Side-chain replacements in a nanobody against an HPt domain-containing protein

The target, an HPt domain-containing protein (possibly one domain of it) from unclassified Desulfobacteraceae: MNLRKLSKNLGLEEEEYLELFELFVESSMEDLNKLWFAIDIASTEKVARIAHSLKGASLNLGLNEFEEIAKAIAKTARNGQLEKTAQLAKTLQEKLDNAVGC

The starting nanobody: QVQLVESGGGLVQAGGSLRLSCAASGSTFSKLRLGWYRQAPGKQREVVATSWYTYPLEYADSVKGRFTISRDNDKNTVDLQMNNLKPEDTADYYCRAQDFSSSSGDADYWGQGTQVTVSS

The site is a helical surface where the target's hydrophobic Met29, Trp36 and Phe37 lie among polar residues such as Glu30, Asn33, Asp40 and Gln93. The nanobody meets it with all three CDR loops and with framework residues Tyr37 and Val47. Numbering is sequential along each chain, not by an antibody scheme, and every replacement is in the nanobody. All structures and binding effects here are inferred by computation, and none has been observed experimentally.

The starting design is the running best at the outset. The first variant makes Tyr55→Gly in CDR2, removing a ring that rests against the target's Met29, Glu30 and Asn33. Predicted affinity decreases, and the complex has no reliable modelled arrangement. Glycine probably leaves this patch uncovered and may loosen the loop as well.

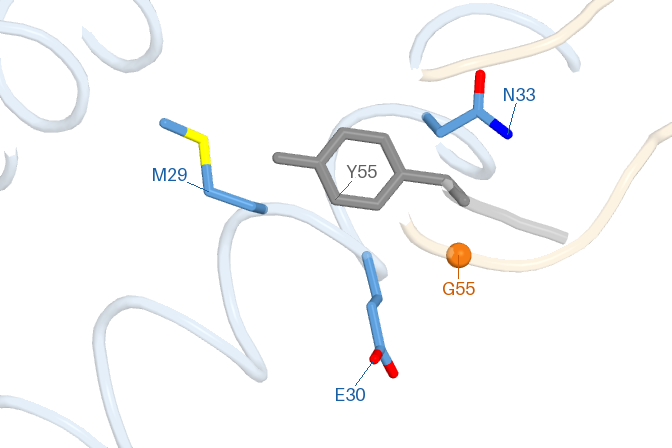
Tyr55→Gly beside target Met29, Glu30 and Asn33, with the old side chain in gray, the new one in orange and target residues in blue. In every panel, a dashed line is a polar contact in that particular model; the discussion ignores those that don't recur across predictions.

The next variant combines Tyr53→His, Tyr55→Trp, Phe100→Tyr and Gly105→Asn. Tyr53 has no lasting target contact, Tyr55 covers the Met29 patch, Phe100 lies against target Trp36 and Gln93, and Gly105 grazes target Lys90. The combination underperforms in silico and cannot be placed with confidence. Larger side chains at 55 and 100 may crowd the interface, though no single replacement can be blamed.

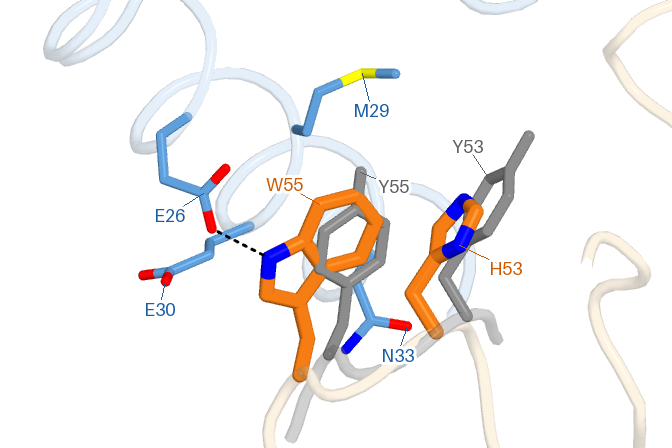
Tyr55→Trp and Tyr53→His, with target Glu26, Met29, Glu30 and Asn33.

Arg33→Lys, Tyr59→Leu, Phe100→Trp and Asp106→Gly come together. Arg33, in CDR1, lies on target Trp36 and forms a salt bridge with target Asp40. Phe100 also touches Trp36, Tyr59 brushes target Phe37, and Asp106 has no regular partner. This variant is a much poorer predicted binder, with an uncertain placement. Lysine keeps the charge but lacks arginine's flat guanidinium group, so the changes at 33 and 100 could both disturb the fit around Trp36.

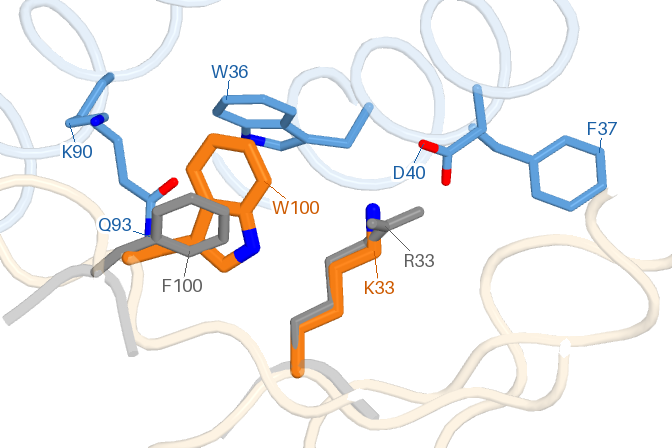
Phe100→Trp and Arg33→Lys, overlaid on the earlier design's pose, with target Trp36, Phe37, Asp40, Lys90 and Gln93.

Another variant carries Pro56→Asn, Glu58→Leu, Arg96→His and Gly105→Ile. The backbone of Pro56 hydrogen-bonds to target Asn33, Glu58 leans on target Phe37, Arg96 pairs with target Asp40, and Gly105 is at the edge of the interface. The set is predicted to be harmful, and its contacts are unresolved. One possible cost is the salt bridge, since histidine is shorter than arginine and mostly uncharged.

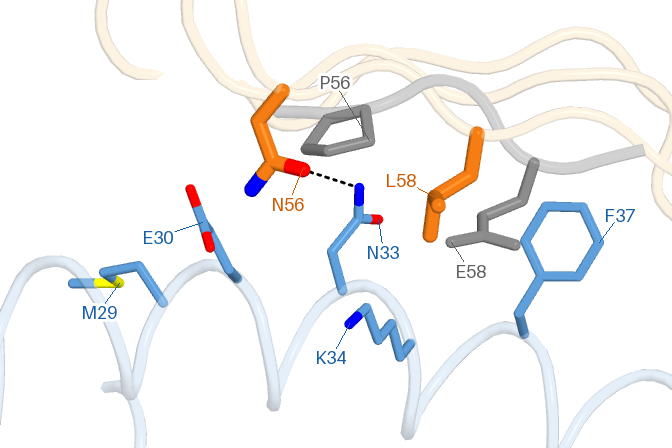
Glu58→Leu and Pro56→Asn near target Met29, Glu30, Asn33, Lys34 and Phe37.

Tyr55→Leu, made alone, changes the side chain covering target Met29, Glu30 and Asn33. Predicted affinity increases greatly, and this variant becomes the running best. Leucine touches the same residues, while the nanobody's Tyr53 now reaches Met29 and its Phe100 reaches target Lys90. A compact aliphatic group seems to cover the patch while letting its neighbours settle closer than the ring allows.

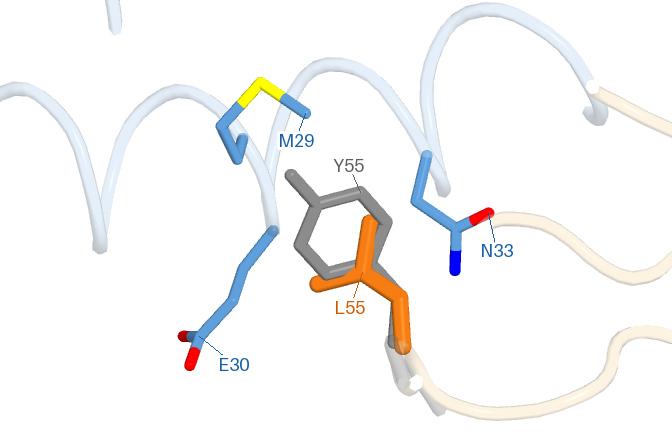
Tyr55→Leu against target Met29, Glu30 and Asn33.

Thr54→Arg, Leu55→Pro, Pro56→Leu and Glu58→Gln rewrite much of CDR2. Thr54 has no consistent target contact, Leu55 covers the Met29 patch, Pro56 bonds to target Asn33 through its backbone, and Glu58 touches target Phe37. The result is far inferior by the score, and no dependable binding mode emerges. Shifting the proline by one position may reshape the loop, besides removing the leucine at 55.

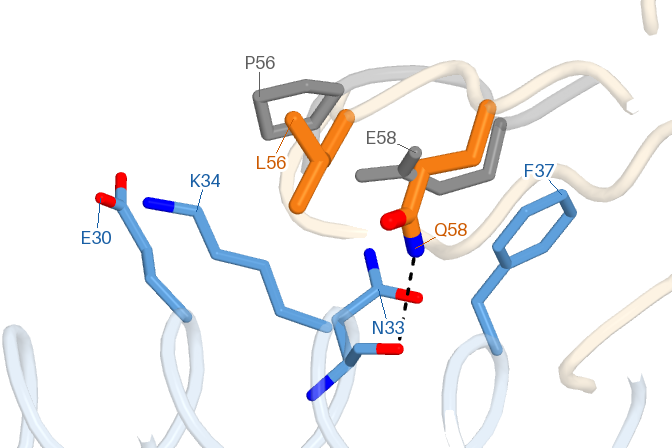
Glu58→Gln and Pro56→Leu, with target Glu30, Asn33, Lys34 and Phe37.

The pair Arg33→Tyr and Trp52→Leu alters two central residues. Arg33 engages target Trp36 and Asp40, and Trp52 spreads across target Met29, Leu32, Asn33, Trp36 and Gln93. The variant badly underperforms in silico, leaving its position on the target in doubt. Tyrosine cannot form the salt bridge and leucine offers less surface, but their separate effects are unknown.

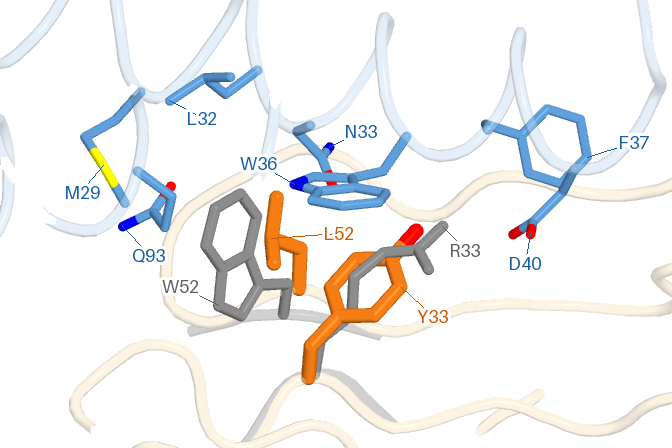
Trp52→Leu and Arg33→Tyr, overlaid on the earlier design's pose, with target Met29, Leu32, Asn33, Trp36, Phe37, Asp40 and Gln93.

Thr28→Asp and Lys31→Arg, at CDR1 positions without stable target contacts, accompany Leu55→Tyr on the Met29 patch and Pro56→Ser beside target Asn33. Predicted affinity decreases sharply. The restored tyrosine lies against target Glu26 and Glu30, away from Met29. Ser56 and the nanobody's Arg33 and Thr50 hydrogen-bond to Asn33, but Arg33 loses its salt bridge to target Asp40. The interface appears to shift, and the added hydrogen bonds seem not to repay the losses.

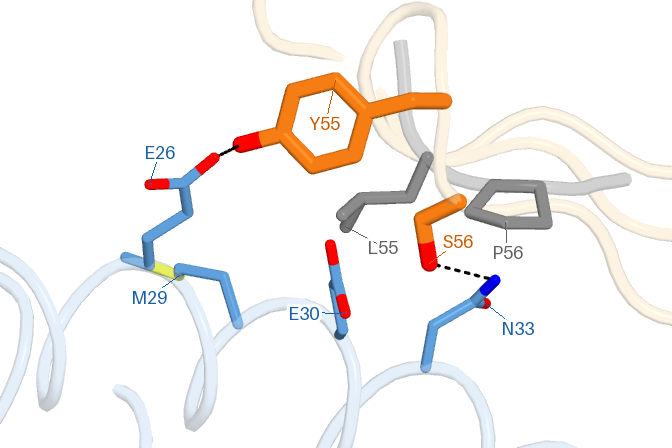
Leu55→Tyr and Pro56→Ser, with target Glu26, Met29, Glu30 and Asn33.

A related variant uses Thr28→Asp, Lys31→Arg and Pro56→Ser with Leu55→Arg, again replacing the residues that touch target Met29, Glu30 and Asn33. It is a far poorer predicted binder than the running best and has no well-defined placement. Arginine could in principle pair with Glu30, but it may be too long and polar to cover Met29. The other replacements may contribute too.

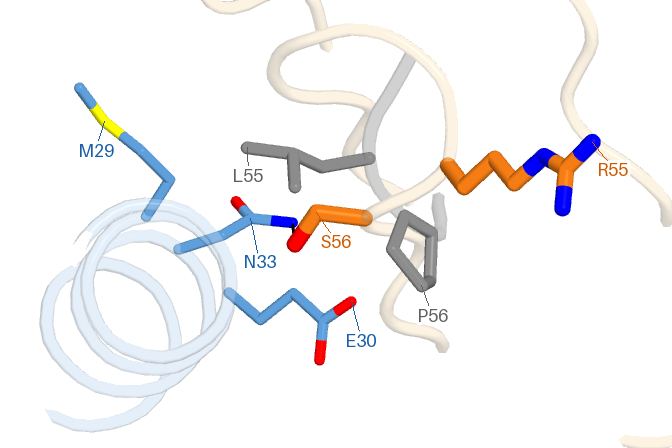
Leu55→Arg and Pro56→Ser beside target Met29, Glu30 and Asn33.

Thr28→Asp is next paired with Glu58→Gln. Thr28 makes no persistent contact, and Glu58 rests on target Phe37. The pair is predicted to be helpful and joins Leu55 in the running best. Asp28 still has no partner and Gln58 still rests on Phe37, so the contacts do not explain the gain. A neutral amide might suit the aromatic neighbour better than a carboxylate, but neither replacement is tested alone.

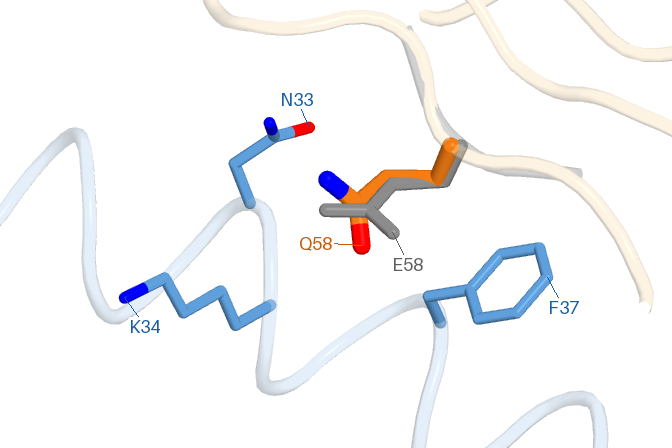
Glu58→Gln, with target Asn33, Lys34 and Phe37.

Pro56→Ser by itself changes the residue whose backbone bonds to target Asn33. It is predicted to be very harmful, and the model no longer settles on a binding mode. With the loop's other residues as they are, proline's rigidity may be what holds that backbone in place.

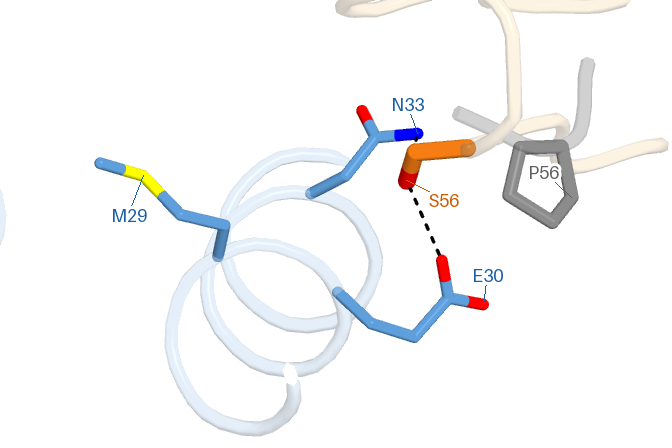
Pro56→Ser near target Met29, Glu30 and Asn33.

Lys31→Arg is then combined with Pro56→Ser. Lys31 has no regular contact, while Pro56 supplies the backbone bond to target Asn33. Predicted affinity decreases steeply from the running best, again without a trustworthy arrangement. Arginine at 31 apparently does not offset the serine in this setting.

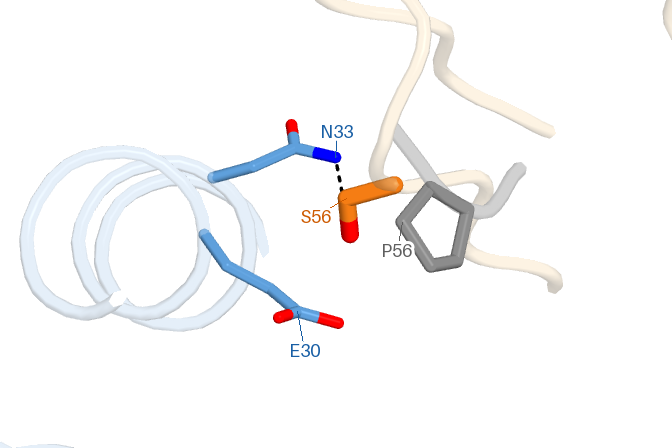
Pro56→Ser, with target Glu30 and Asn33.

Tyr53→Phe, Gln58→Tyr, Tyr59→Thr and Phe100→Tyr make up the following variant. Tyr53 touches target Met29, Gln58 and marginally Tyr59 touch target Phe37, and Phe100 sits against target Trp36, Lys90 and Gln93. By the score the variant is greatly inferior, and its contacts cannot be read reliably. A bulky ring at 58 or an added hydroxyl at 100 could disrupt packing, though the cause is not isolated.

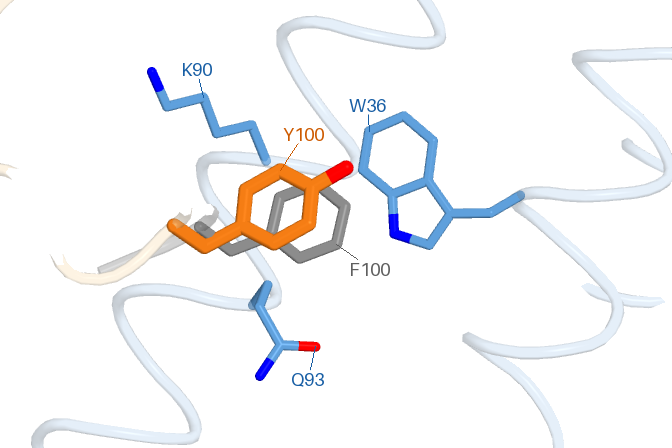
Phe100→Tyr, overlaid on the earlier design's pose, with target Trp36, Lys90 and Gln93.

Lys31→Arg and Pro56→Ser return, now with Trp52→Leu and Leu57→Pro. Lys31 and Leu57 lack lasting contacts, Trp52 spans the target surface from Met29 to Gln93, and Pro56 bonds to target Asn33. This variant outperforms the running best in silico, and all four replacements are carried forward. Leu52 touches only Asn33, but Arg31 forms a salt bridge with target Asp97, and the nanobody's Tyr53 lies against Asp97 and hydrogen-bonds to it and to Gln93. Ser56 keeps the backbone bond to Asn33 and bonds to target Glu30 through both backbone and side chain. Since the replacements at 31 and 56 fare badly as a pair, the difference lies with 52, 57 or both. The smaller leucine may make room for Tyr53, and Pro57 may restore the stiffness lost at 56.

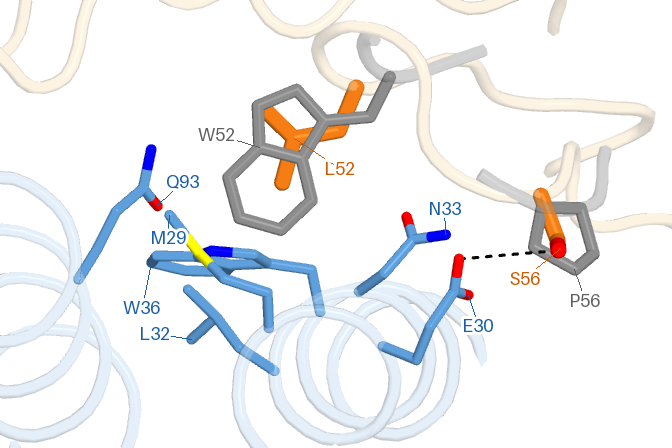
Trp52→Leu and Pro56→Ser, with target Met29, Glu30, Leu32, Asn33, Trp36 and Gln93.

Arg33→Leu, Leu52→Tyr, Tyr53→Phe and Tyr59→Pro are made on this new background. Arg33 holds target Trp36 and Asp40, Leu52 touches target Asn33, Tyr53 bonds to target Gln93 and Asp97, and Tyr59 skims target Phe37. Together they are predicted to be severely harmful, and the complex is poorly defined. Losing both the charge at 33 and the hydroxyl at 53 plausibly removes polar anchors on different parts of the site.

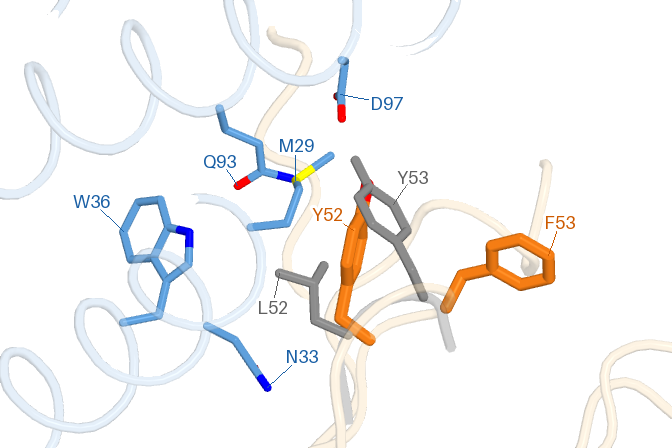
Leu52→Tyr and Tyr53→Phe, overlaid on the earlier design's pose, with target Met29, Asn33, Trp36, Gln93 and Asp97.

Leu52→Arg, on its own, puts a long, charged side chain where leucine touches target Asn33. The variant is a poorer predicted binder. Arg52 hydrogen-bonds to target Gln93 and forms a salt bridge with target Asp97, while the nanobody's Tyr53 loses its contacts with both. The arginine seems to displace a neighbour that serves those partners better.

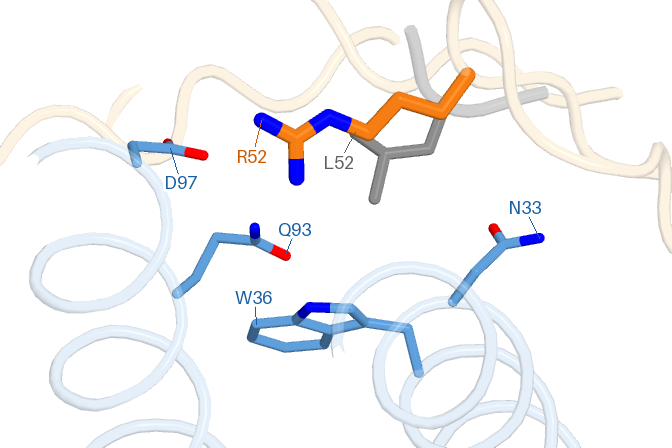
Leu52→Arg, with target Asn33, Trp36, Gln93 and Asp97.

Leu55→Phe and Phe100→Ala are tried together. Leu55 covers target Met29, Glu30 and Asn33, and Phe100 meets target Trp36, Lys90 and Gln93. Predicted affinity decreases markedly, with no convincing placement. A ring at 55 may fit as awkwardly as tyrosine seems to, and alanine probably leaves a gap beside Trp36. Either could account for the loss.

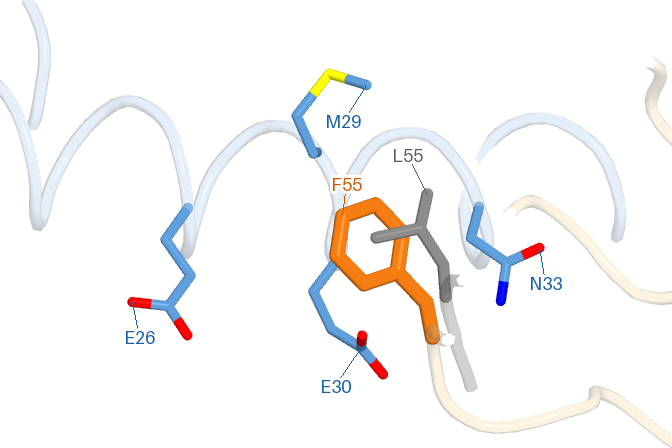
Leu55→Phe beside target Glu26, Met29, Glu30 and Asn33.

The best design overall carries Thr28→Asp, Lys31→Arg, Trp52→Leu, Tyr55→Leu, Pro56→Ser, Leu57→Pro and Glu58→Gln. It is a far better predicted binder than the starting nanobody, and its interface is modelled with confidence.

Its sequence: QVQLVESGGGLVQAGGSLRLSCAASGSDFSRLRLGWYRQAPGKQREVVATSLYTLSPQYADSVKGRFTISRDNDKNTVDLQMNNLKPEDTADYYCRAQDFSSSSGDADYWGQGTQVTVSS

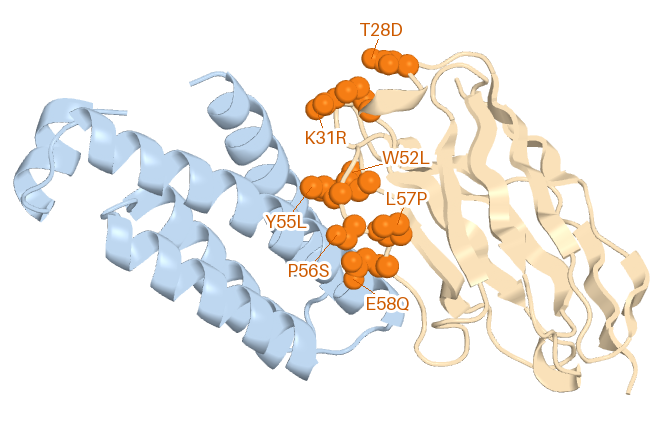
The whole final complex, with the target in pale blue, the nanobody in pale orange and side chains that differ from the start as orange spheres.

The predictions favor a binder that covers this target's hydrophobic residues and pairs with its aspartates. The clearest preference is a medium-sized aliphatic side chain, leucine, at 55 over target Met29. Phe100 lies against target Trp36, and Val47, Thr50 and Gln58 lie against target Phe37. Target Asp40 takes positive charges from Arg33 and Arg96 and a hydrogen bond from Tyr37. Target Asp97 takes Arg31 and the hydroxyl of Tyr53, which also bonds to target Gln93. In CDR2, Leu52, Ser56 and Pro57 are favored as a set, introduced along with Arg31.

The predictions argue against glycine or a return to tyrosine at 55, serine at 56 without the accompanying loop changes, and an arginine at 52 that competes with Tyr53. Every variant that replaces Arg33, Arg96 or Phe100 also underperforms in silico, so the results favor keeping them, although each is changed only in combination with other residues.